A nanobody against a Bacillales regulatory protein

A phenylalanine on a β-strand gives this site its character, joining a leucine and an isoleucine in a hydrophobic patch bordered by charged side chains. The target is a regulatory protein from Bacillales, possibly just one domain of it, and the binder is a nanobody.

Target sequence: MTTLKIGHGNIVIAHRVLTIEEAATETVRRIMRKEQDENRLVDGTAGHKTRSLIFMNSGHVVASAIRKKTLIRRLKEKRSGKNKDGNHVDSE

Starting nanobody: QVQLVESGGGLVQAGGSLRLSCAASGFIPGNHFMYWYRQAPGKEREWVAAILEVLGITEYADSVKGRFTISRDNAKNTVYLQMNSLKPEDTAVYYCYVSFDDDYWGQGTQVTVSA

The two are predicted to dock like this:
Amino acid sequence: MTTLKIGHGNIVIAHRVLTIEEAATETVRRIMRKEQDENRLVDGTAGHKTRSLIFMNSGHVVASAIRKKTLIRRLKEKRSGKNKDGNHVDSE
Amino acid sequence: QVQLVESGGGLVQAGGSLRLSCAASGFIPGNHFMYWYRQAPGKEREWVAAILEVLGITEYADSVKGRFTISRDNAKNTVYLQMNSLKPEDTAVYYCYVSFDDDYWGQGTQVTVSA
Repeated sequence: MTTLKIGHGNIVIAHRVLTIEEAATETVRRIMRKEQDENRLVDGTAGHKTRSLIFMNSGHVVASAIRKKTLIRRLKEKRSGKNKDGNHVDSE
Repeated sequence: QVQLVESGGGLVQAGGSLRLSCAASGFIPGNHFMYWYRQAPGKEREWVAAILEVLGITEYADSVKGRFTISRDNAKNTVYLQMNSLKPEDTAVYYCYVSFDDDYWGQGTQVTVSA
């Protein structure tokens, strides 16, 4: 089982992640509000600014305060079989 | 390597229809948001439509809602934009876009709507 760290002590199962989008665009913010209204949004930000949305194969969307680029890099490292990713991305 | 190639553009009279296609290669079908953007001469590129087919999510810009339909066949690496009731204001280069590990843009297809 391979996990993806998404900030504030939260994790998701890496193989269940479909896609990750930056939350900065109006398009993605519309999607986020729609998913929240339908109770499919999981808040993983601990009250910090949402920087990305993680779309899960379960149909849930997880909000993260971690930037899309960082999450994508972590995800690629998990899927490539490399376990070394440097220590700089985990706690921010 | 990810490549996106748009097709189906052309000249059409106002009130007409066109269907754009975006052939995608180098990535997994259906599991990523696919977008259509457009850019008219001298204007900023603007978002048109978005789809995440596996979860049944679609969204449209207000200016095209009700006239345009984005779709994708999970068995194909192709995204479609069905454009109905076309107006001269829809004249633009239409771009296919995907964003997962990087930003990938197609080269665009020209749509021209004559009065």

All structures and changes in binding described here are computed, and none has been checked by experiment. Numbering runs sequentially along each chain and follows no antibody scheme.

That phenylalanine is target Phe55, initially covered by the nanobody's Phe33 from CDR1 and Leu52, Leu55 and Ile57 from CDR2. The framework meets the target helix carrying Thr27 and Arg30, while CDR3 reaches target Lys68 and Lys76. Each trial mutates the parent sequence, meaning the best design so far.

Trial 1. M34V/D101I/D103E replaces CDR3 Asp101, which forms a salt bridge with target Lys76, along with two residues that have no stable target contact. The predicted effect is neutral, and the parent sequence stays. Ile101 still lies against Lys76, while Val34 and Glu103 find no partner. Nonpolar contact with the lysine's methylenes may compensate for the lost charge pair.

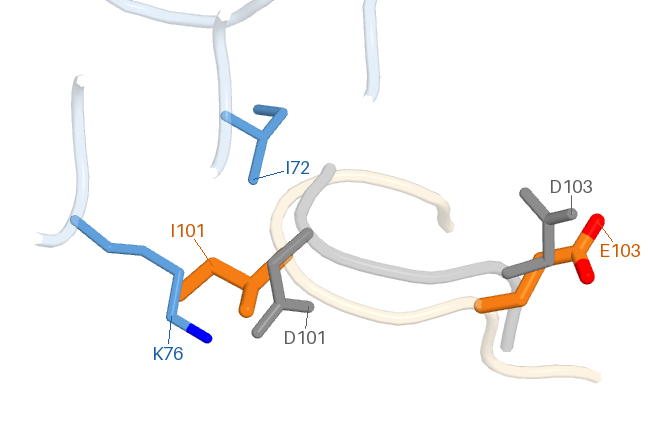
D101I and D103E beside target Ile72 and Lys76, with old side chains in gray, new ones in orange and target residues in blue. Only one of the repeated predictions is pictured each time, with dashes for its possible hydrogen bonds; a bond that most other predictions lack is treated as absent in the text.

Trial 2. N31G/F33M/D101I combines the same CDR3 mutation with two in CDR1, where Asn31 rests on target Leu18 and Phe33 on target Glu21, Ile31 and Phe55. The set is predicted to strengthen binding, and all three mutations are carried forward. Met33 keeps the ring's partners, Gly31 grazes target Leu18 and Thr19, and Ile101 leans on target Lys76, although binder Leu55 loses touch with target Gly59. A flexible methionine may fit the patch more easily than a rigid ring, but its contribution is not isolated.

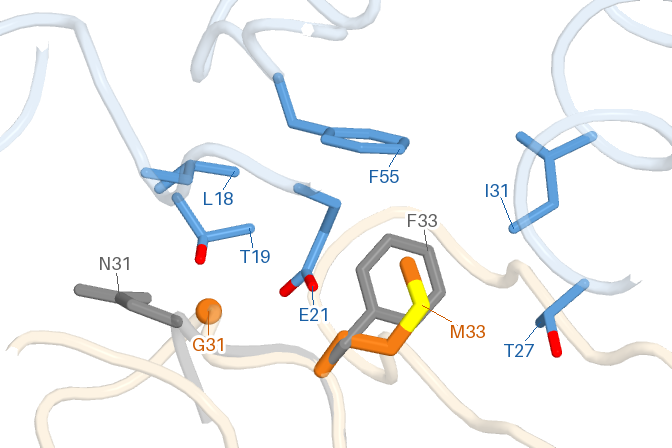
F33M and N31G with target Leu18, Thr19, Glu21, Thr27, Ile31 and Phe55.

Trial 3. L52I/S99Y alters Leu52, which sits against target Phe55, and CDR3 Ser99, which hydrogen-bonds to target Lys68. The predicted effect is strongly negative, and the nanobody can no longer be placed reliably. Tyrosine may be too large for the serine's niche, or a β-branched residue may fit poorly against Phe55.

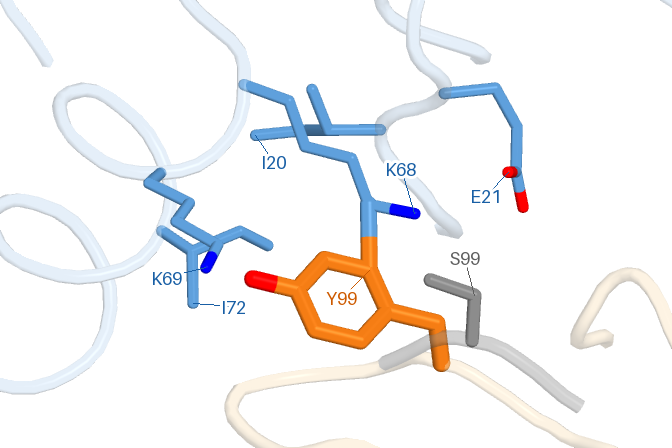
S99Y with target Ile20, Glu21, Lys68, Lys69 and Ile72.

Trial 4. I57M/F100I exchanges one hydrophobic residue for another at Ile57, which covers target Ile31 and Phe55, and at CDR3 Phe100, which contacts target Ile72. This is predicted to be severely damaging. With no dependable model of the complex there are no new contacts to inspect, but hydrophobicity alone appears insufficient at one or both positions.

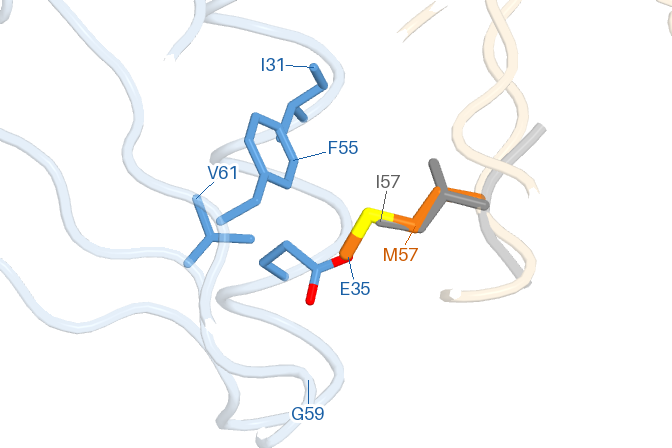
I57M with target Ile31, Glu35, Phe55, Gly59 and Val61.

Trial 5. Y35N/F100Y adds a hydroxyl to the ring lying on target Ile72 and shortens CDR1 Tyr35, which hydrogen-bonds to target Glu21 and touches target Thr27. The pair is predicted to weaken binding greatly, leaving the binding mode uncertain. Asparagine probably cannot span the distance to Glu21, though the extra hydroxyl at position 100 could also be responsible.

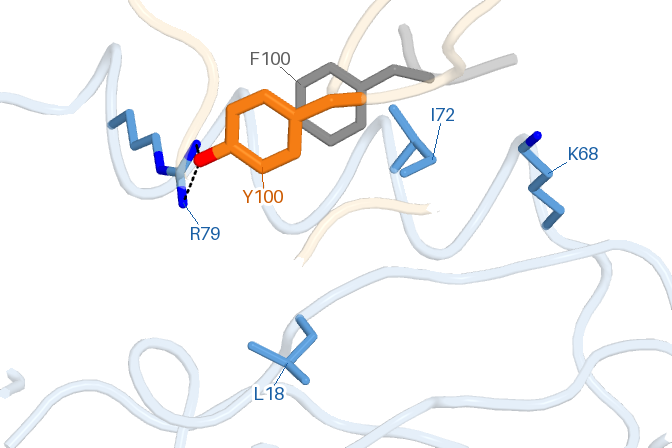
F100Y with target Leu18, Lys68, Ile72 and Arg79.

Trial 6. G30A/E59M changes CDR1 Gly30, which has no regular partner, and CDR2 Glu59, which lies along target Arg30 and Ile31 and pairs with target Lys34. A large negative effect is predicted, and no convincing complex emerges. Removing a carboxylate from beside this basic helix is a plausible cause, although the loop may also need the freedom of glycine.

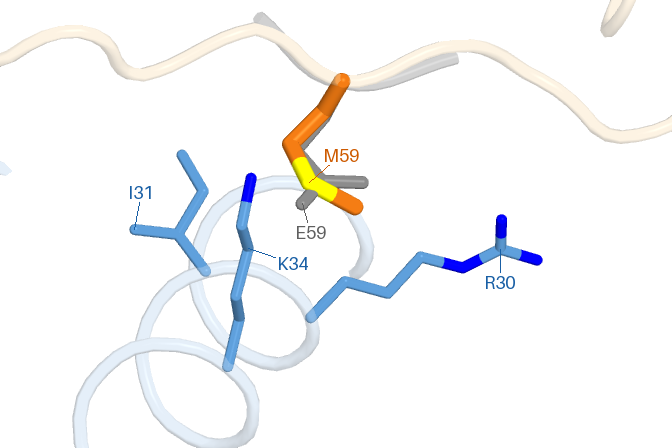
E59M with target Arg30, Ile31 and Lys34.

Trial 7. L52R/L55V replaces two CDR2 leucines that rest on target Phe55, with Leu55 also reaching target Leu18. Binding is predicted to weaken sharply, and the nanobody has no well-defined placement. Arginine would bring a charge onto the hydrophobic patch and valine would cover less of it, so either could be at fault.

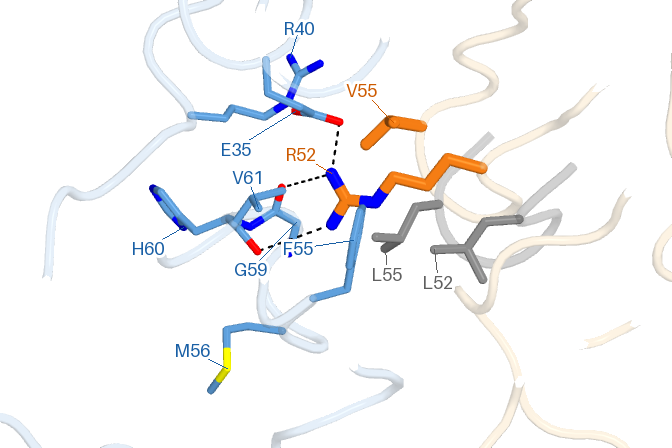
L52R and L55V with target Glu35, Arg40, Phe55, Met56, Gly59, His60 and Val61.

Trial 8. G31L/M33F/F100D enlarges the glycine near target Leu18 and Thr19, restores a ring where Met33 meets target Glu21, Ile31 and Phe55, and puts an acid where Phe100 meets target Ile72. The predicted effect is negative, so the parent sequence stands. Leu31 makes only glancing contact, Phe33 adds target Thr19, and Asp100 forms a salt bridge with target Lys76. These gains apparently fail to offset some cost, perhaps the lost Ile72 contact or a poorer fit in CDR1.

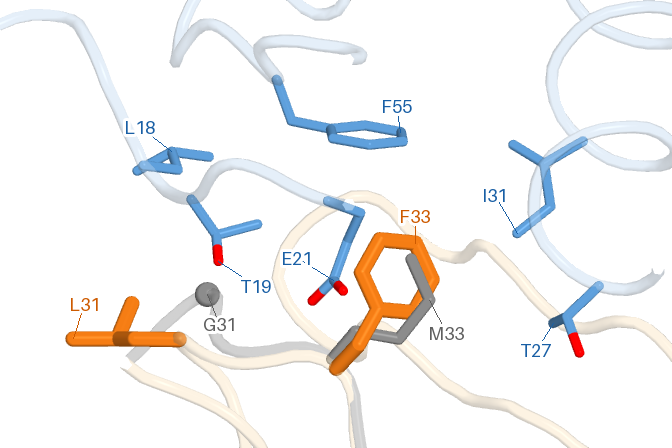
M33F and G31L with target Leu18, Thr19, Glu21, Thr27, Ile31 and Phe55.

Trial 9. F100G/D103E takes the ring off target Ile72 and lengthens Asp103, which has no lasting contact. The combination is predicted to be advantageous and becomes the parent sequence. Gly100 skims target Thr19, Ile20, Glu21, Lys68 and Ile72, and Glu103 forms a salt bridge with Lys68. Glu103 makes no such bridge in trial 1, where Phe100 is present, which suggests that removing the ring lets CDR3 settle closer.

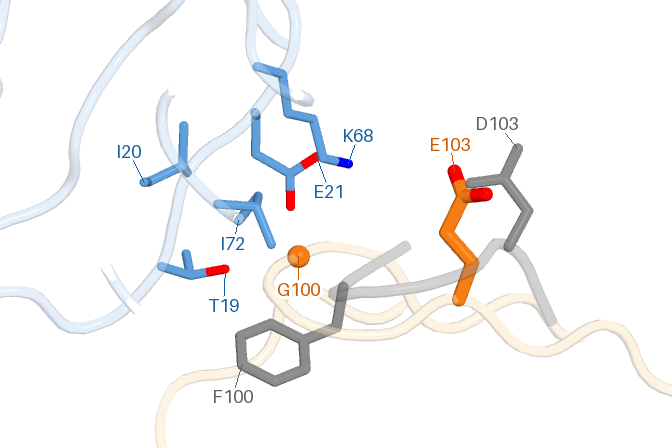
F100G and D103E with target Thr19, Ile20, Glu21, Lys68 and Ile72.

Trial 10. I101Y/E103F puts aromatics in place of Ile101, now nestled against target Ile72, Leu75 and Lys76, and Glu103, the partner of target Lys68. This is predicted to weaken binding. Tyr101 keeps Ile72 and Lys76 but loses Leu75, and Phe103 makes no persistent contact. Poorer packing on the helix and the missing salt bridge may both contribute.

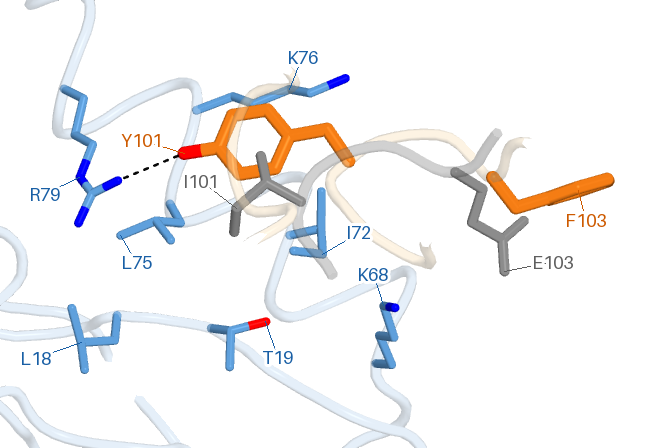
I101Y and E103F with target Leu18, Thr19, Lys68, Ile72, Leu75, Lys76 and Arg79.

Trial 11. V54I/G100D enlarges CDR2 Val54, which rests on target Leu18, and the glycine that skims the surface around target Glu21 and Lys68. The mutations are predicted to be damaging. Ile54 only brushes Leu18. Asp100 pairs with target Lys76 and binder Tyr35 gains packing against Glu21, but CDR3 loses the Ser99 hydrogen bond to Glu21 and the salt bridges from Asp102 to Lys76 and Glu103 to Lys68. The new acid seems to displace an existing polar network.

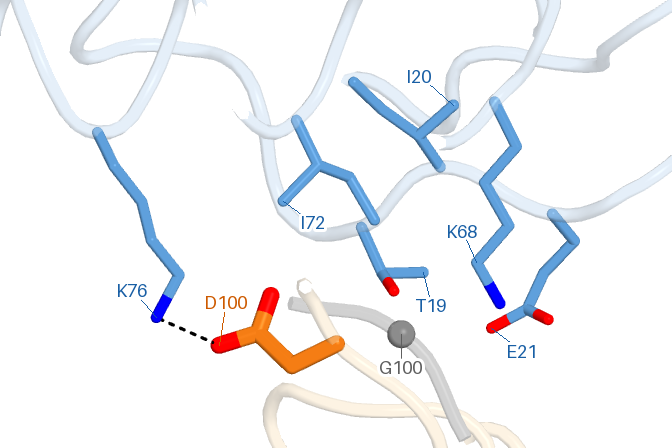
G100D with target Thr19, Ile20, Glu21, Lys68, Ile72 and Lys76.

Trial 12. V54A/I101D trims the valine on target Leu18 and returns aspartate to the position touching target Ile72, Leu75 and Lys76. Here the predicted effect is negative. Ala54 scarcely reaches Leu18, and Asp101 only grazes Ile72 and Lys76, without recovering its original salt bridge. Reduced nonpolar contact at either position is the likely cost.

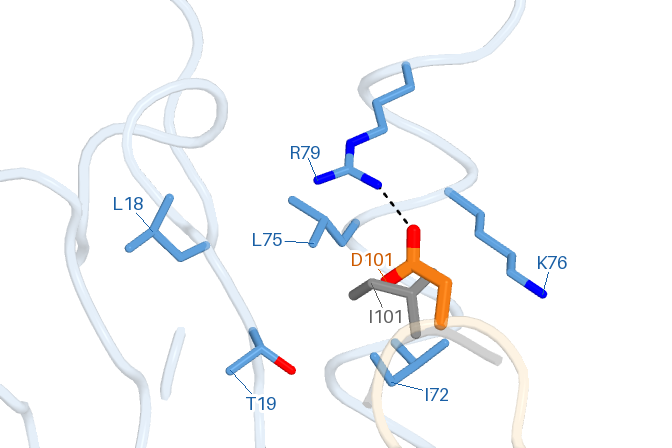
I101D with target Leu18, Thr19, Ile72, Leu75, Lys76 and Arg79.

Trial 13. H32S/G56N changes His32 in CDR1 and Gly56 in CDR2, neither of which touches the target consistently. The predicted effect is positive, and both mutations enter the parent sequence. The new residues also lack stable contacts, but the backbone of binder Gly100 gains a hydrogen bond to target Glu21, while binder Glu103 loses its bridge to target Lys68. An indirect shift in the loops is possible, though the contacts do not clearly explain the gain.

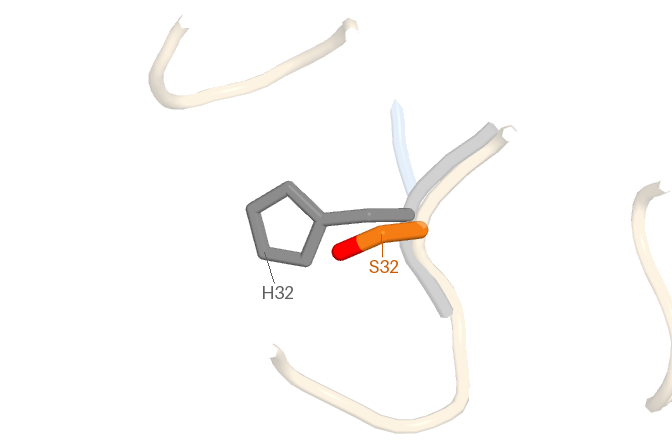
H32S, with no target residue close enough to be drawn.

Trial 14. L52D/S99T/D102Y alters Leu52 on target Phe55, Ser99 with its hydrogen bonds to target Glu21 and Lys68, and Asp102, the partner of target Lys76. The set is predicted to be highly damaging and yields no trustworthy bound arrangement. A charge on the hydrophobic patch, crowding by threonine's methyl group and a lost salt bridge are all candidate causes.

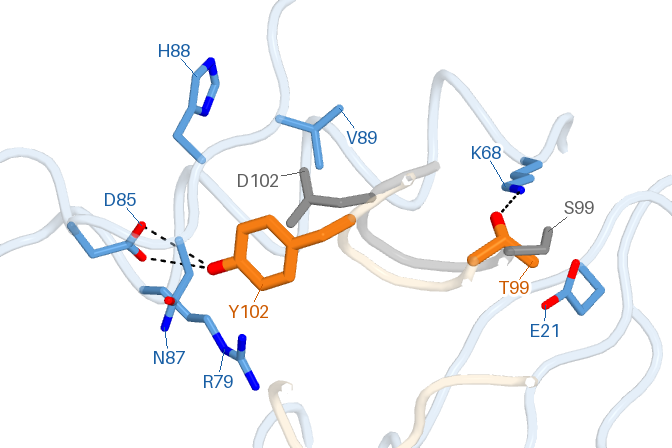
S99T and D102Y with target Glu21, Lys68, Arg79, Asp85, Asn87, His88 and Val89.

Trial 15. G30Y/E53I replaces Gly30 in CDR1 and Glu53 in CDR2, both without a regular target partner. Together they are predicted to weaken binding. Neither Tyr30 nor Ile53 engages the target, so the contacts offer no explanation.

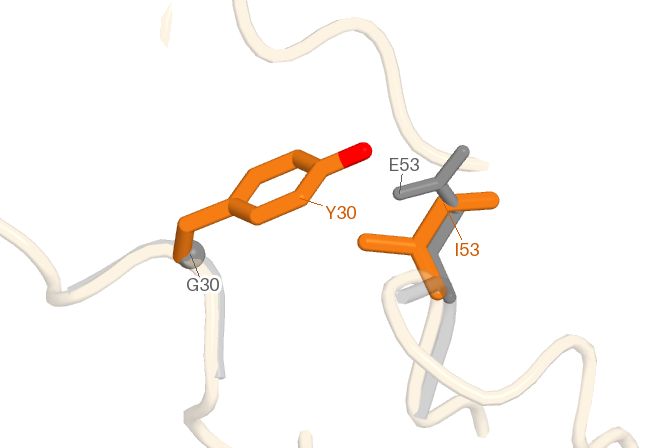
G30Y and E53I, with no target residue near enough to be drawn.

Trial 16. G30Y/T58I pairs the same glycine mutation with one at CDR2 Thr58, which lightly touches target Lys34. The pair is predicted to be tolerated, without clear benefit, and the parent sequence is kept. Tyr30 remains unengaged and Ile58 just reaches Lys34. Elsewhere, binder Glu103 regains its bridge to target Lys68, and binder Met33 loses target Ile31. Since Tyr30 is accommodated here, E53I becomes the likelier liability in trial 15.

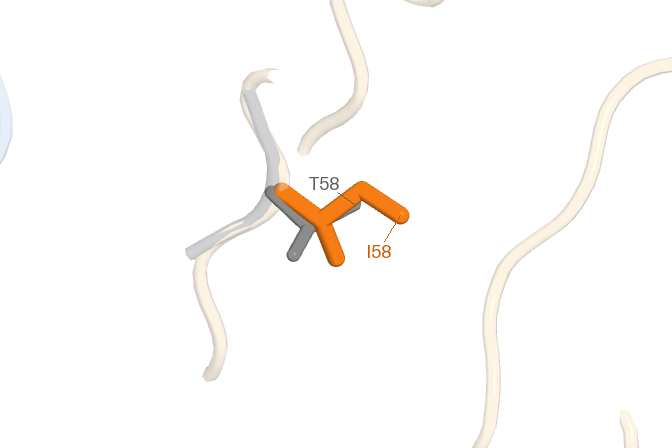
T58I, with no target residue close enough to be drawn.

The best design is the one from trial 13, carrying N31G/H32S/F33M/G56N/F100G/D101I/D103E. Relative to the starting nanobody its predicted improvement is large, although the modelled interface is only moderately certain.

Final nanobody: QVQLVESGGGLVQAGGSLRLSCAASGFIPGGSMMYWYRQAPGKEREWVAAILEVLNITEYADSVKGRFTISRDNAKNTVYLQMNSLKPEDTAVYYCYVSGIDEYWGQGTQVTVSA

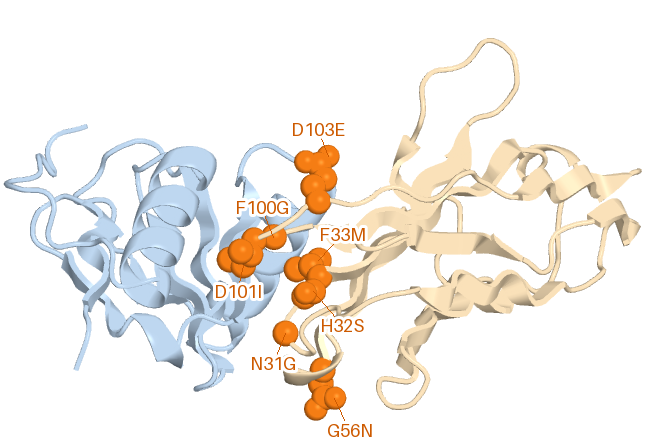
The whole final complex, with the target in pale blue, the nanobody in pale orange and side chains that differ from the start as orange spheres.

The predictions favor a binder that covers target Leu18, Ile31 and Phe55 with well-fitted nonpolar side chains, here Met33, Leu52, Leu55 and Ile57. Around that patch they favor polar partners: binder Tyr35 for target Glu21, and acids at binder positions 59, 62 and 102 for target Lys34, Arg30 and Lys76, respectively. Framework Trp47 and the backbone of Tyr60 also hold the helix bearing target Arg30, though no trial tests them or binder Asp62.

In CDR3, the preferred arrangement is a small Ser99 and a Gly100 whose backbone joins it in hydrogen bonding to target Glu21 and Lys68, followed by an aliphatic Ile101 against target Ile72. The predictions argue against charge at binder position 52, extra bulk at 99, aspartate at 100, and removing the polar groups at 35 and 59. Because every trial combines mutations, these preferences are inferred, and a new salt bridge is best judged together with the contacts it displaces.